Scientist: The target is a peptidase C1A papain C-terminal domain-containing protein from Culicidae: LFQAGTCRFNPDLAICNISDWGILPKKEDALAFAVWKIGPVAVSLNAEPKSFQLYQSGIYDSADCDSSKLNHAVLVVGYTPTYWIIKNWWGTWGENGYMRIVRGKNMCGIANYAAYCTIK

The starting minibinder is: GISFSEETTEIEDGVERIEKTIIFDDDNGDNLTITDIDDITPDTVTFTIIFTDDNNGDTQTVTFTRPRN

In silico complex, binder last:
């Protein structure tokens, strides 16, 4: 199922085909360190709120997004001190398929199931 | 707050270890310690990262090697 030396990202399954993978602690600081040191990280989050589904631009920060519900997988590809940059799989949704989502509040449960992978 | 320390040692001729300890301590008691170790040889760098969830003591260790060119 896994192929050495390649990464087959599937946001719905959060699986990466490499020599090793694992789950990060449920801490946004661990997620940031992993994105910086290892590379993009697959996360599960709550994408059910209409505010998430209808997101167009800006930094998403919504009290509607229940962090205990994990129902969608996306890729965290970057961050700043105040927001994460995620890549979604819904075409041109949001900012050309990307979302900026607030950092520091575990928004939508972004740190609750984060899977890293290591590649050659 | 964030606490940071760094130590560099020569663990043998031509092999340098850089070890960083980073402690994230938020006001809600959700603490995280990261031990970030780079073992540098002339040809490679081996990265070892230990994530420690200070609330329950669980750890996750990641190790991988990259060429140095």
């Amino acid at each position: 199922l896994f192929q050495a030396g390649t990464c087959r990202f599937n946001p719905d399954l959060a699986i990466c085909n490499i020599s090793d993978w694992g789950i990060l602690p449920k801490k946004e600081d661990a997620l940031a360190f992993a994105v910086w040191k290892i590379g993009p990280v697959a996360v599960s989050l709550n994408a059910e709120p209409k505010s998430f589904q209808l997101y167009q631009s800006g930094i998403y920060d919504s009290a509607d997004c229940d962090s205990s519900k994990l129902n969608h997988a996306v890729l965290v590809v970057g961050y700043t001190p105040t927001y994460w940059i995620i890549k979604n799989w819904w075409g041109t949704w949001g900012e050309n398929g990307y979302m900026r989502i607030v950092r520091g509040k575990n928004m939508c449960g972004i740190a609750n199931y984060a899977a890293y992978c290591t590649i050659k | 707050g964030i606490s940071f320390s760094e130590e560099t040692t020569e663990i043998e001729d031509g092999v340098e270890r850089i070890e960083k300890t980073i402690i994230f301590d938020d006001d809600n008691g959700d603490n995280l310690t990261i031990t970030d170790i780079d073992d540098i040889t002339p040809d490679t760098v081996t990265f070892t990262i230990i994530f420690t969830d200070d609330n329950n003591g669980d750890t996750q260790t990641v190790t991988f090697t990259r060429p140095r060119n």

Every structure and every shift in binding discussed here is predicted, not measured.

The first mutant has N31D and L32I. Binder N31 grazes target K27, while L32 rests against target P25, K27, D29 and A30. True or false: it is predicted to bind less tightly than our template, the starting design.

Colleague: True, and it gets no reliable pose, so the template stays. Isoleucine branches nearer the backbone and may fit leucine's spot poorly, though N31D could contribute.

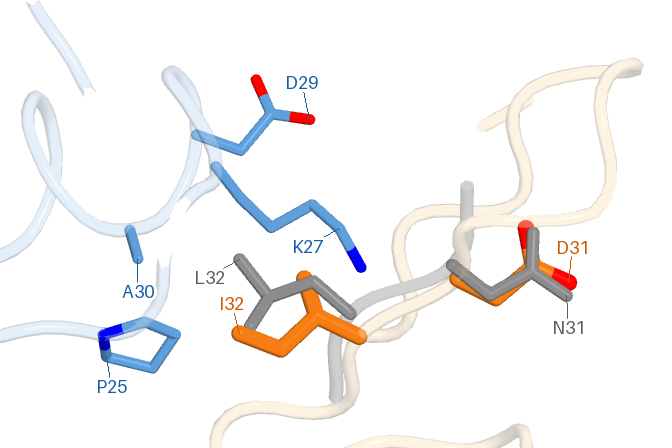
L32I and N31D beside target P25, K27, D29 and A30, with old side chains gray, new ones orange and target residues blue. Each close-up shows one of several predicted models, with close polar atoms joined by dashes; the discussion ignores those that don't recur across predictions.

Scientist: Does L32M, at that same patch, favor or disfavor binding when paired with I34A? Binder I34 lies against target F33.

Colleague: The pair disfavors predicted binding and leaves the pose uncertain. Alanine probably covers less of the aromatic ring, and flexible methionine may settle less readily than leucine.

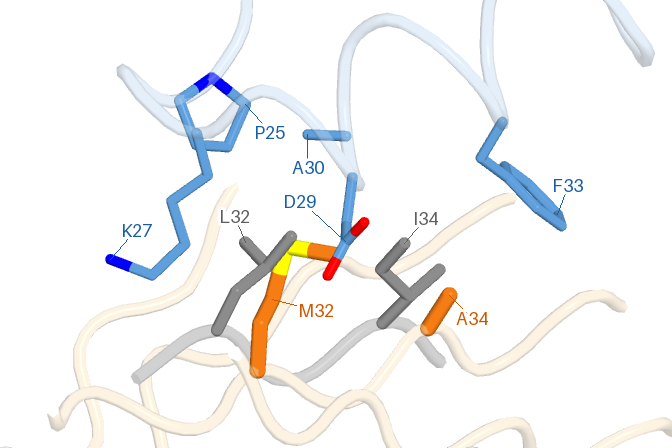
L32M and I34A with target P25, K27, D29, A30 and F33.

Scientist: Binder S3 has no lasting contact, while I49 meets target F33, K37 and I38. Would an S3E, I49L mutant outcompete the template?

Colleague: No, it would be expected to lose, and no dependable pose emerges. Leucine is similarly hydrophobic, so shape may matter against this target helix, although S3E is not ruled out.

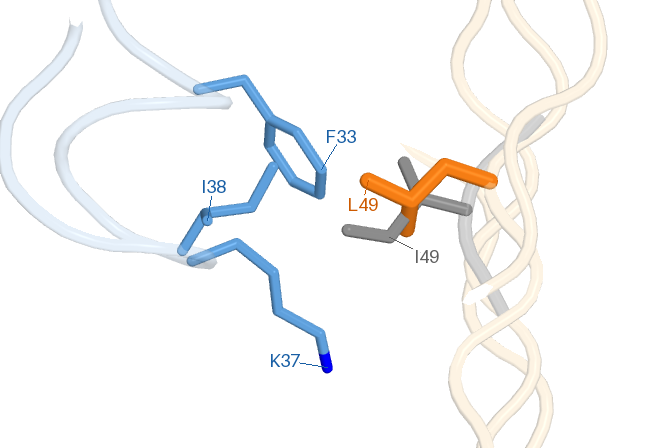
I49L with target F33, K37 and I38.

Scientist: Are I11L, I22F and T59I together deleterious? Of these binder positions, only I22 steadily touches the target, at F33.

Colleague: No, they are predicted to be advantageous, and this mutant becomes the template. F22 still meets target F33, and binder D36 now also leans on target K37. Pairing aromatic rings may help, but the credit belongs to the set.

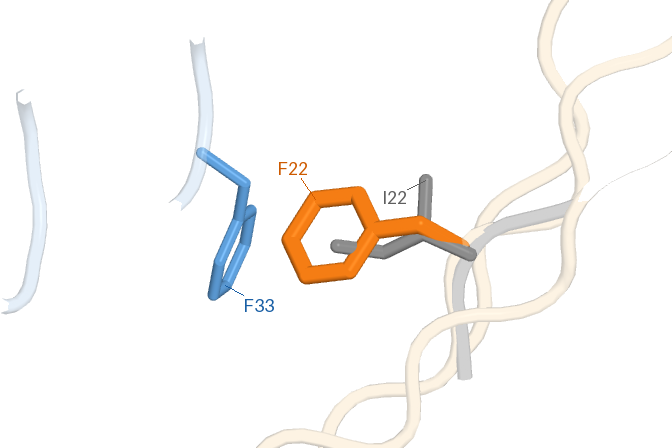
I22F with target F33.

Scientist: Next are I49F, against that target helix, and R66I, where the arginine hydrogen-bonds to target I119's backbone. True or false: this mutant binds less tightly.

Colleague: True, far less tightly by prediction, with no trustworthy pose. Phenylalanine may crowd the helix, and isoleucine's side chain cannot form that hydrogen bond.

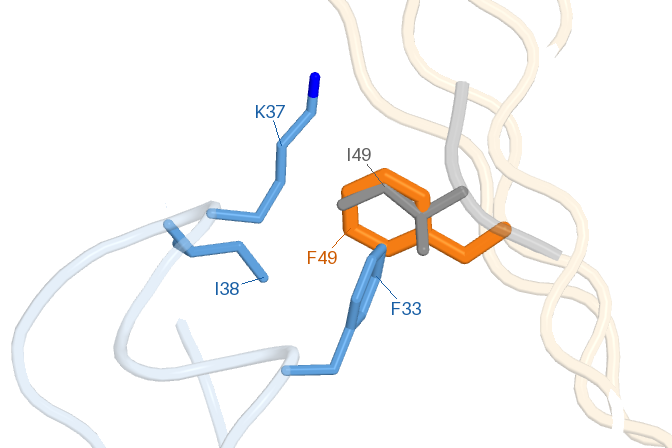
I49F with target F33, K37 and I38.

Scientist: Binder F24 contacts target D29, and binder F47 contacts target K37. Comment on whether F24L with F47M favors binding.

Colleague: It strongly disfavors modelled binding, and the pose is unresolved. Losing both rings may remove useful packing, though their effects cannot be separated.

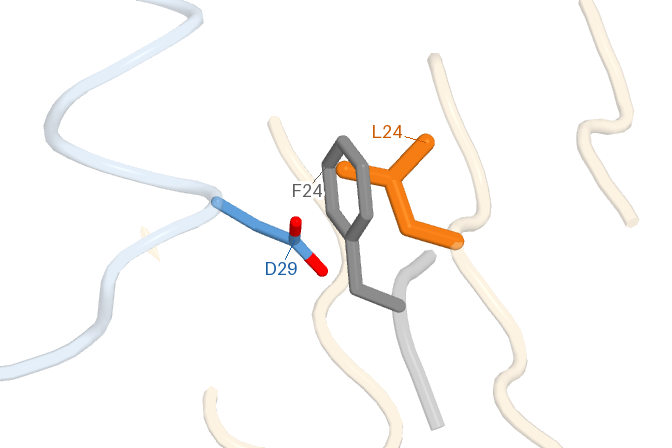
F24L with target D29.

Scientist: Would D36E, Q60Y and T61D outcompete the template? Binder D36 touches target F33 and forms a salt bridge with K37. Binder Q60 lies against target Y116 and hydrogen-bonds to it, while T61 only brushes it.

Colleague: No, the mutant is predicted to lose. E36 keeps the bridge but leaves F33, Y60 moves to target P25, and D61 makes a backbone hydrogen bond to Y116. Binder D38 loses its bridge to K37, and binder K20 brings a like charge near that lysine. Binder L32 and V62 also lose target P25 and I38, respectively. These costs probably outweigh the new contacts.

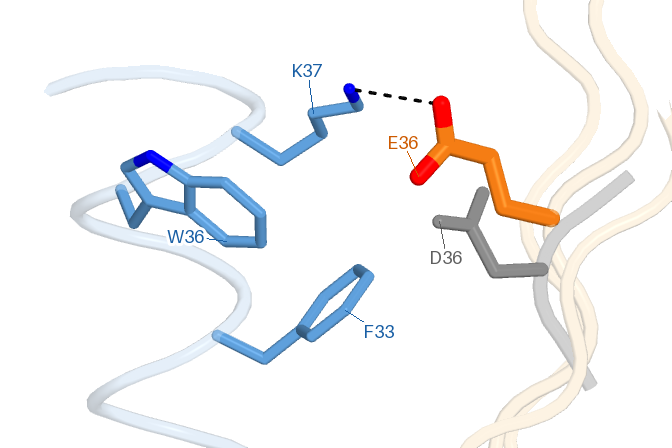
D36E with target F33, W36 and K37.

Scientist: Is L32I with F47D deleterious? The leucine sits on the target patch from P25 to A30, the phenylalanine on target K37.

Colleague: Yes, severely so in the prediction, which gives no firm pose. Aspartate could in principle pair with lysine, but any such benefit seems too small to offset the altered packing.

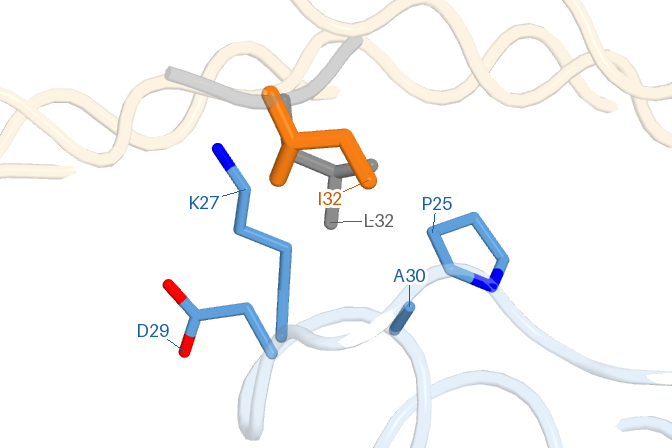
L32I with target P25, K27, D29 and A30.

Scientist: Take I49L, F51M and R66N. Binder F51 nestles among target L24, P25, A30 and F33, while I49 meets the target's helix and R66 its I119 backbone. True or false: binding weakens.

Colleague: True, computed binding is far weaker, with no clear placement. Methionine may fail to fill the ring's hydrophobic niche, though either accompanying change could also hurt.

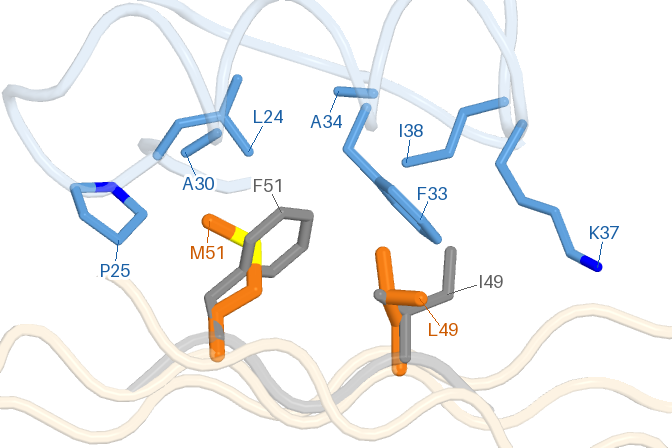
F51M and I49L overlaid on the template's pose, with target L24, P25, A30, F33, A34, K37 and I38.

Scientist: Does N31V alone favor or disfavor binding? The asparagine only skims target K27.

Colleague: It favors predicted binding and joins the template. Valine also just skims K27, so contacts don't explain the gain. Its preference for beta strands may steady the strand carrying binder L32.

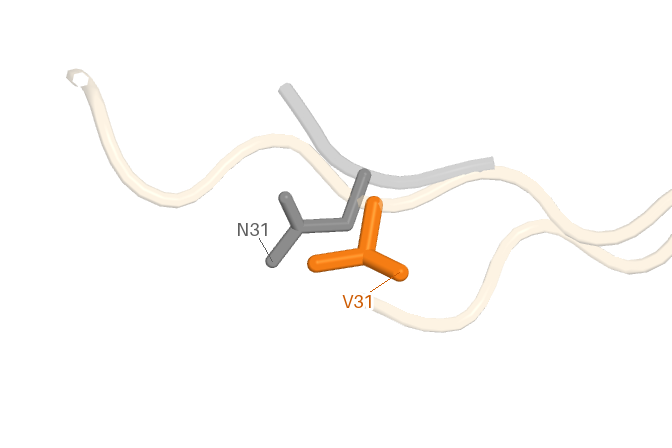
N31V, with no target residue close enough to draw.

Scientist: Would F4V with T35I outcompete that template? Neither binder position has a steady target contact.

Colleague: Yes, it is predicted to, and both changes carry forward. Neither new residue engages the target either. Both are beta-branched and sit in strands, so the benefit may come through the binder's fold.

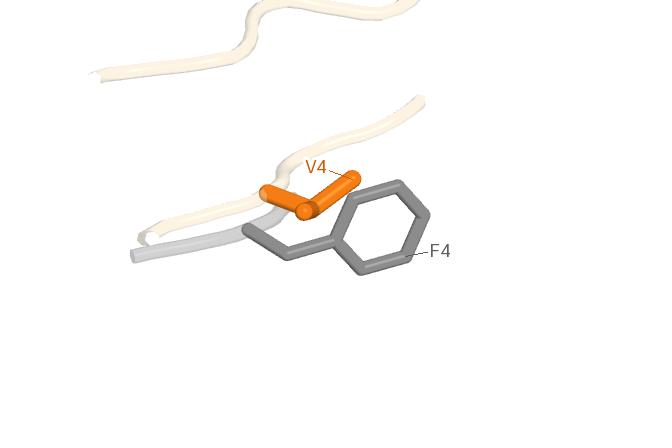
F4V, with no target residue near enough to show.

Scientist: Is L32Y with V62I deleterious? Binder L32 covers the target's P25 to A30 patch, and V62 touches target I38 and Y116.

Colleague: Yes, predicted binding suffers. Y32 keeps only target K27 and A30, and I62 only Y116. Binder F51 loses target F33, and binder N55 its hydrogen bond to K27. Binder Q60 shifts its hydrogen bond from Y116 to target I23's backbone. The larger side chains may nudge the sheet out of place.

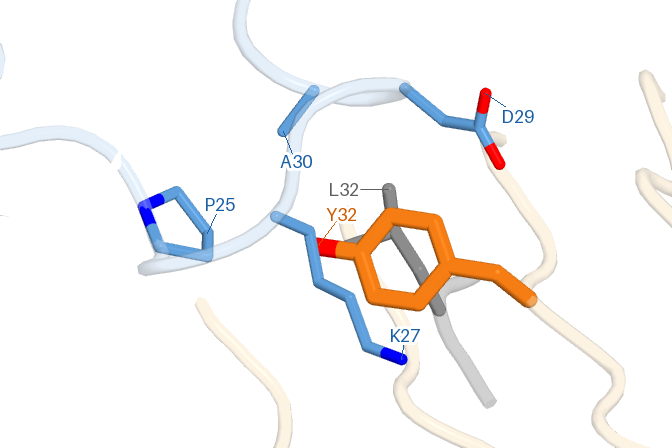
L32Y with target P25, K27, D29 and A30.

Scientist: I49A and V62Q replace binder residues that both touch target I38. True or false: this mutant binds less tightly.

Colleague: True, the predicted loss is large, and no convincing pose appears. Shrinking one side chain and making the other polar probably strips hydrophobic cover from I38 and its neighbors.

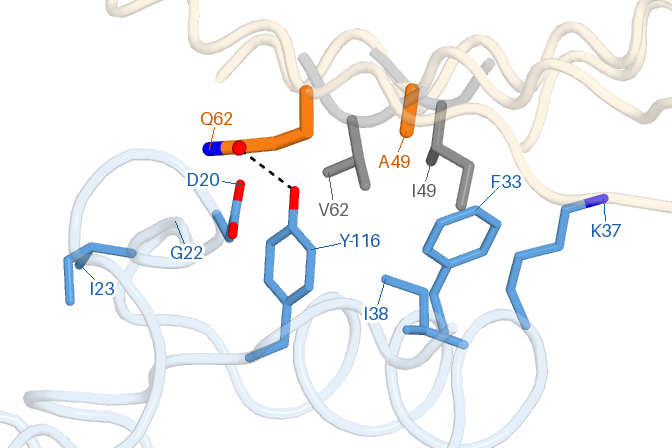
V62Q and I49A with target residues including F33, K37, I38 and Y116.

Scientist: Comment on how F22Y, L32V and I34A affect binding. Binder F22 and I34 touch target F33, and L32 occupies its usual patch.

Colleague: They disfavor modelled binding. Y22 and A34 still reach F33, but V32 loses target D29 and A30. Binder I2 and F24 gain contacts, while binder F51 loses A30, and binder D53 and N55 release target K27. Smaller side chains may let the binder resettle at the expense of those polar links.

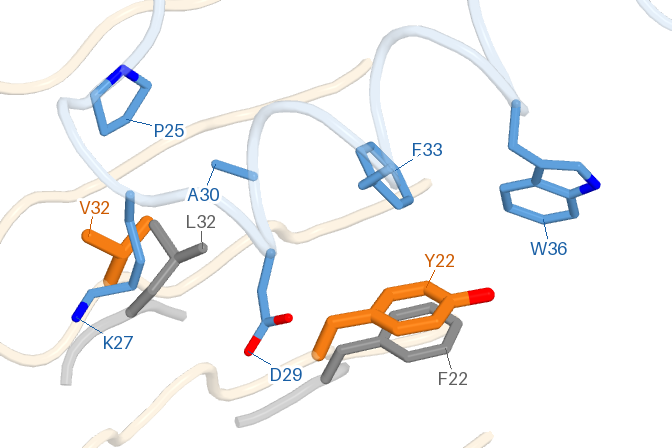
L32V and F22Y with target P25, K27, D29, A30, F33 and W36.

Scientist: Would T41S with F47T outcompete the template? Binder T41 is in a loop without lasting target contact, and F47 lies along target K37.

Colleague: Yes, it is expected to, and it becomes the template. T47 still touches K37, so a ring seems unnecessary there. Binder V62 loses target I38 and binder R66 nears the like-charged K37, so the contacts don't account for the gain.

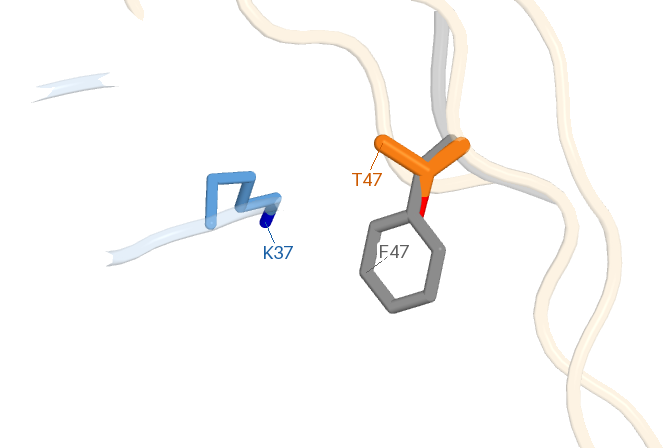
F47T with target K37.

Scientist: Is L32K with D38Y deleterious? The leucine's patch includes target K27, and the aspartate pairs with target K37.

Colleague: Yes, the predicted damage is large, and the pose is uncertain. Lysine may be repelled by K27, and tyrosine gives up the salt bridge.

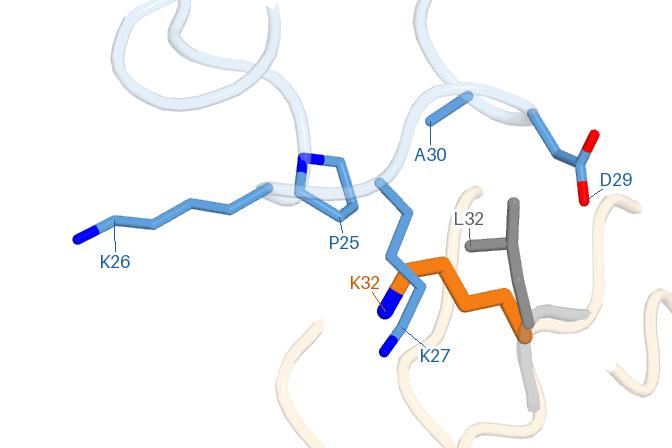
L32K overlaid on the template's pose, with target P25, K26, K27, D29 and A30.

Scientist: Do L32Q and F51Q favor or disfavor binding? Both old side chains press against target P25 and A30.

Colleague: They heavily disfavor predicted binding, leaving no reliable pose. Polar amides are probably poor partners for this largely nonpolar surface.

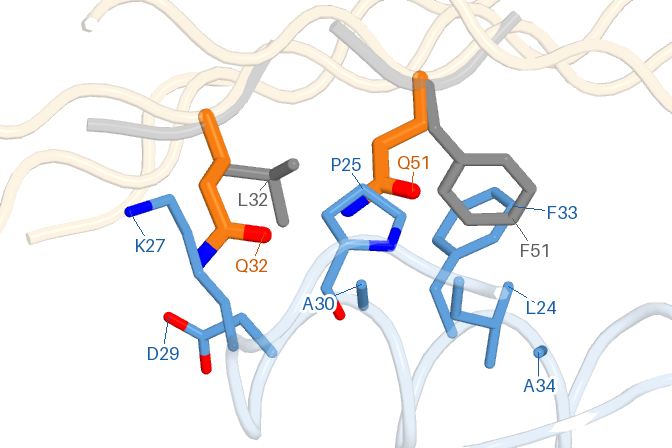
F51Q and L32Q overlaid on the template's pose, with target L24, P25, K27, D29, A30, F33 and A34.

Scientist: Binder D36 touches target F33 and pairs with K37, while binder F64 meets target I38 and T118. How do D36F and F64K affect binding?

Colleague: Computed binding falls sharply, with no settled pose. The likely costs are a lost salt bridge and a charge placed against hydrophobic I38.

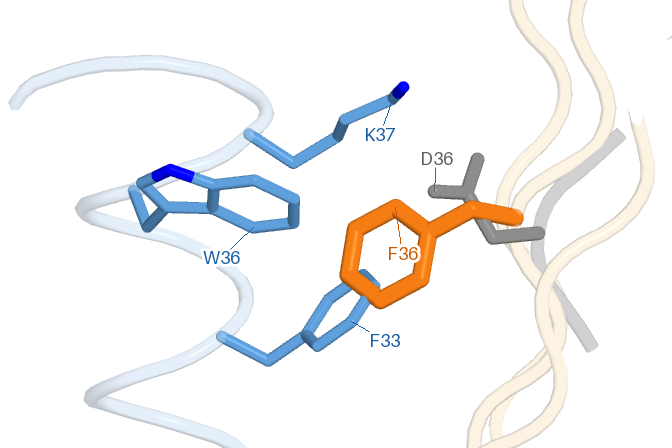
D36F overlaid on the template's pose, with target F33, W36 and K37.

Scientist: Which design is best overall?

Colleague: The one carrying F4V, I11L, I22F, N31V, T35I, T41S, F47T and T59I. It has a confidently modelled interface and is predicted to bind far better than the start: GISVSEETTELEDGVERIEKTFIFDDDNGDVLTIIDIDDISPDTVTTTIIFTDDNNGDIQTVTFTRPRN

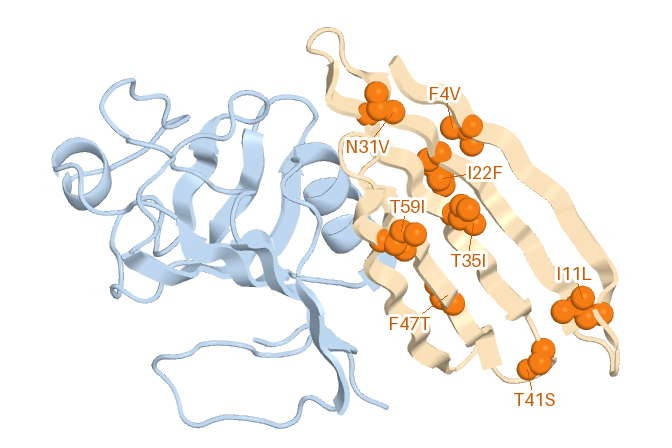
The final complex, with the target pale blue, the binder pale orange and side chains that differ from the start as orange spheres.

Scientist: What does this target want from a binder?

Colleague: The predictions favor a hydrophobic sheet face against the target helix. Binder F22, I34, I49 and F51 surround target F33, binder L32 and F51 cover target P25 and A30, and binder F64 meets target I38. Around the rim, they favor binder aspartates 36 and 38 for target K37, binder D53 and N55 for target K27, and binder Q60 for target Y116.

They favor keeping binder L32, I49 and F51, since every mutant replacing them loses, although none changes them alone. Polar groups, altered size or altered branching there look best avoided, as does removing the rim's aspartates. The predicted gains come with an aromatic ring at binder 22, threonine at 47, and strand-friendly side chains at positions that hardly touch the target.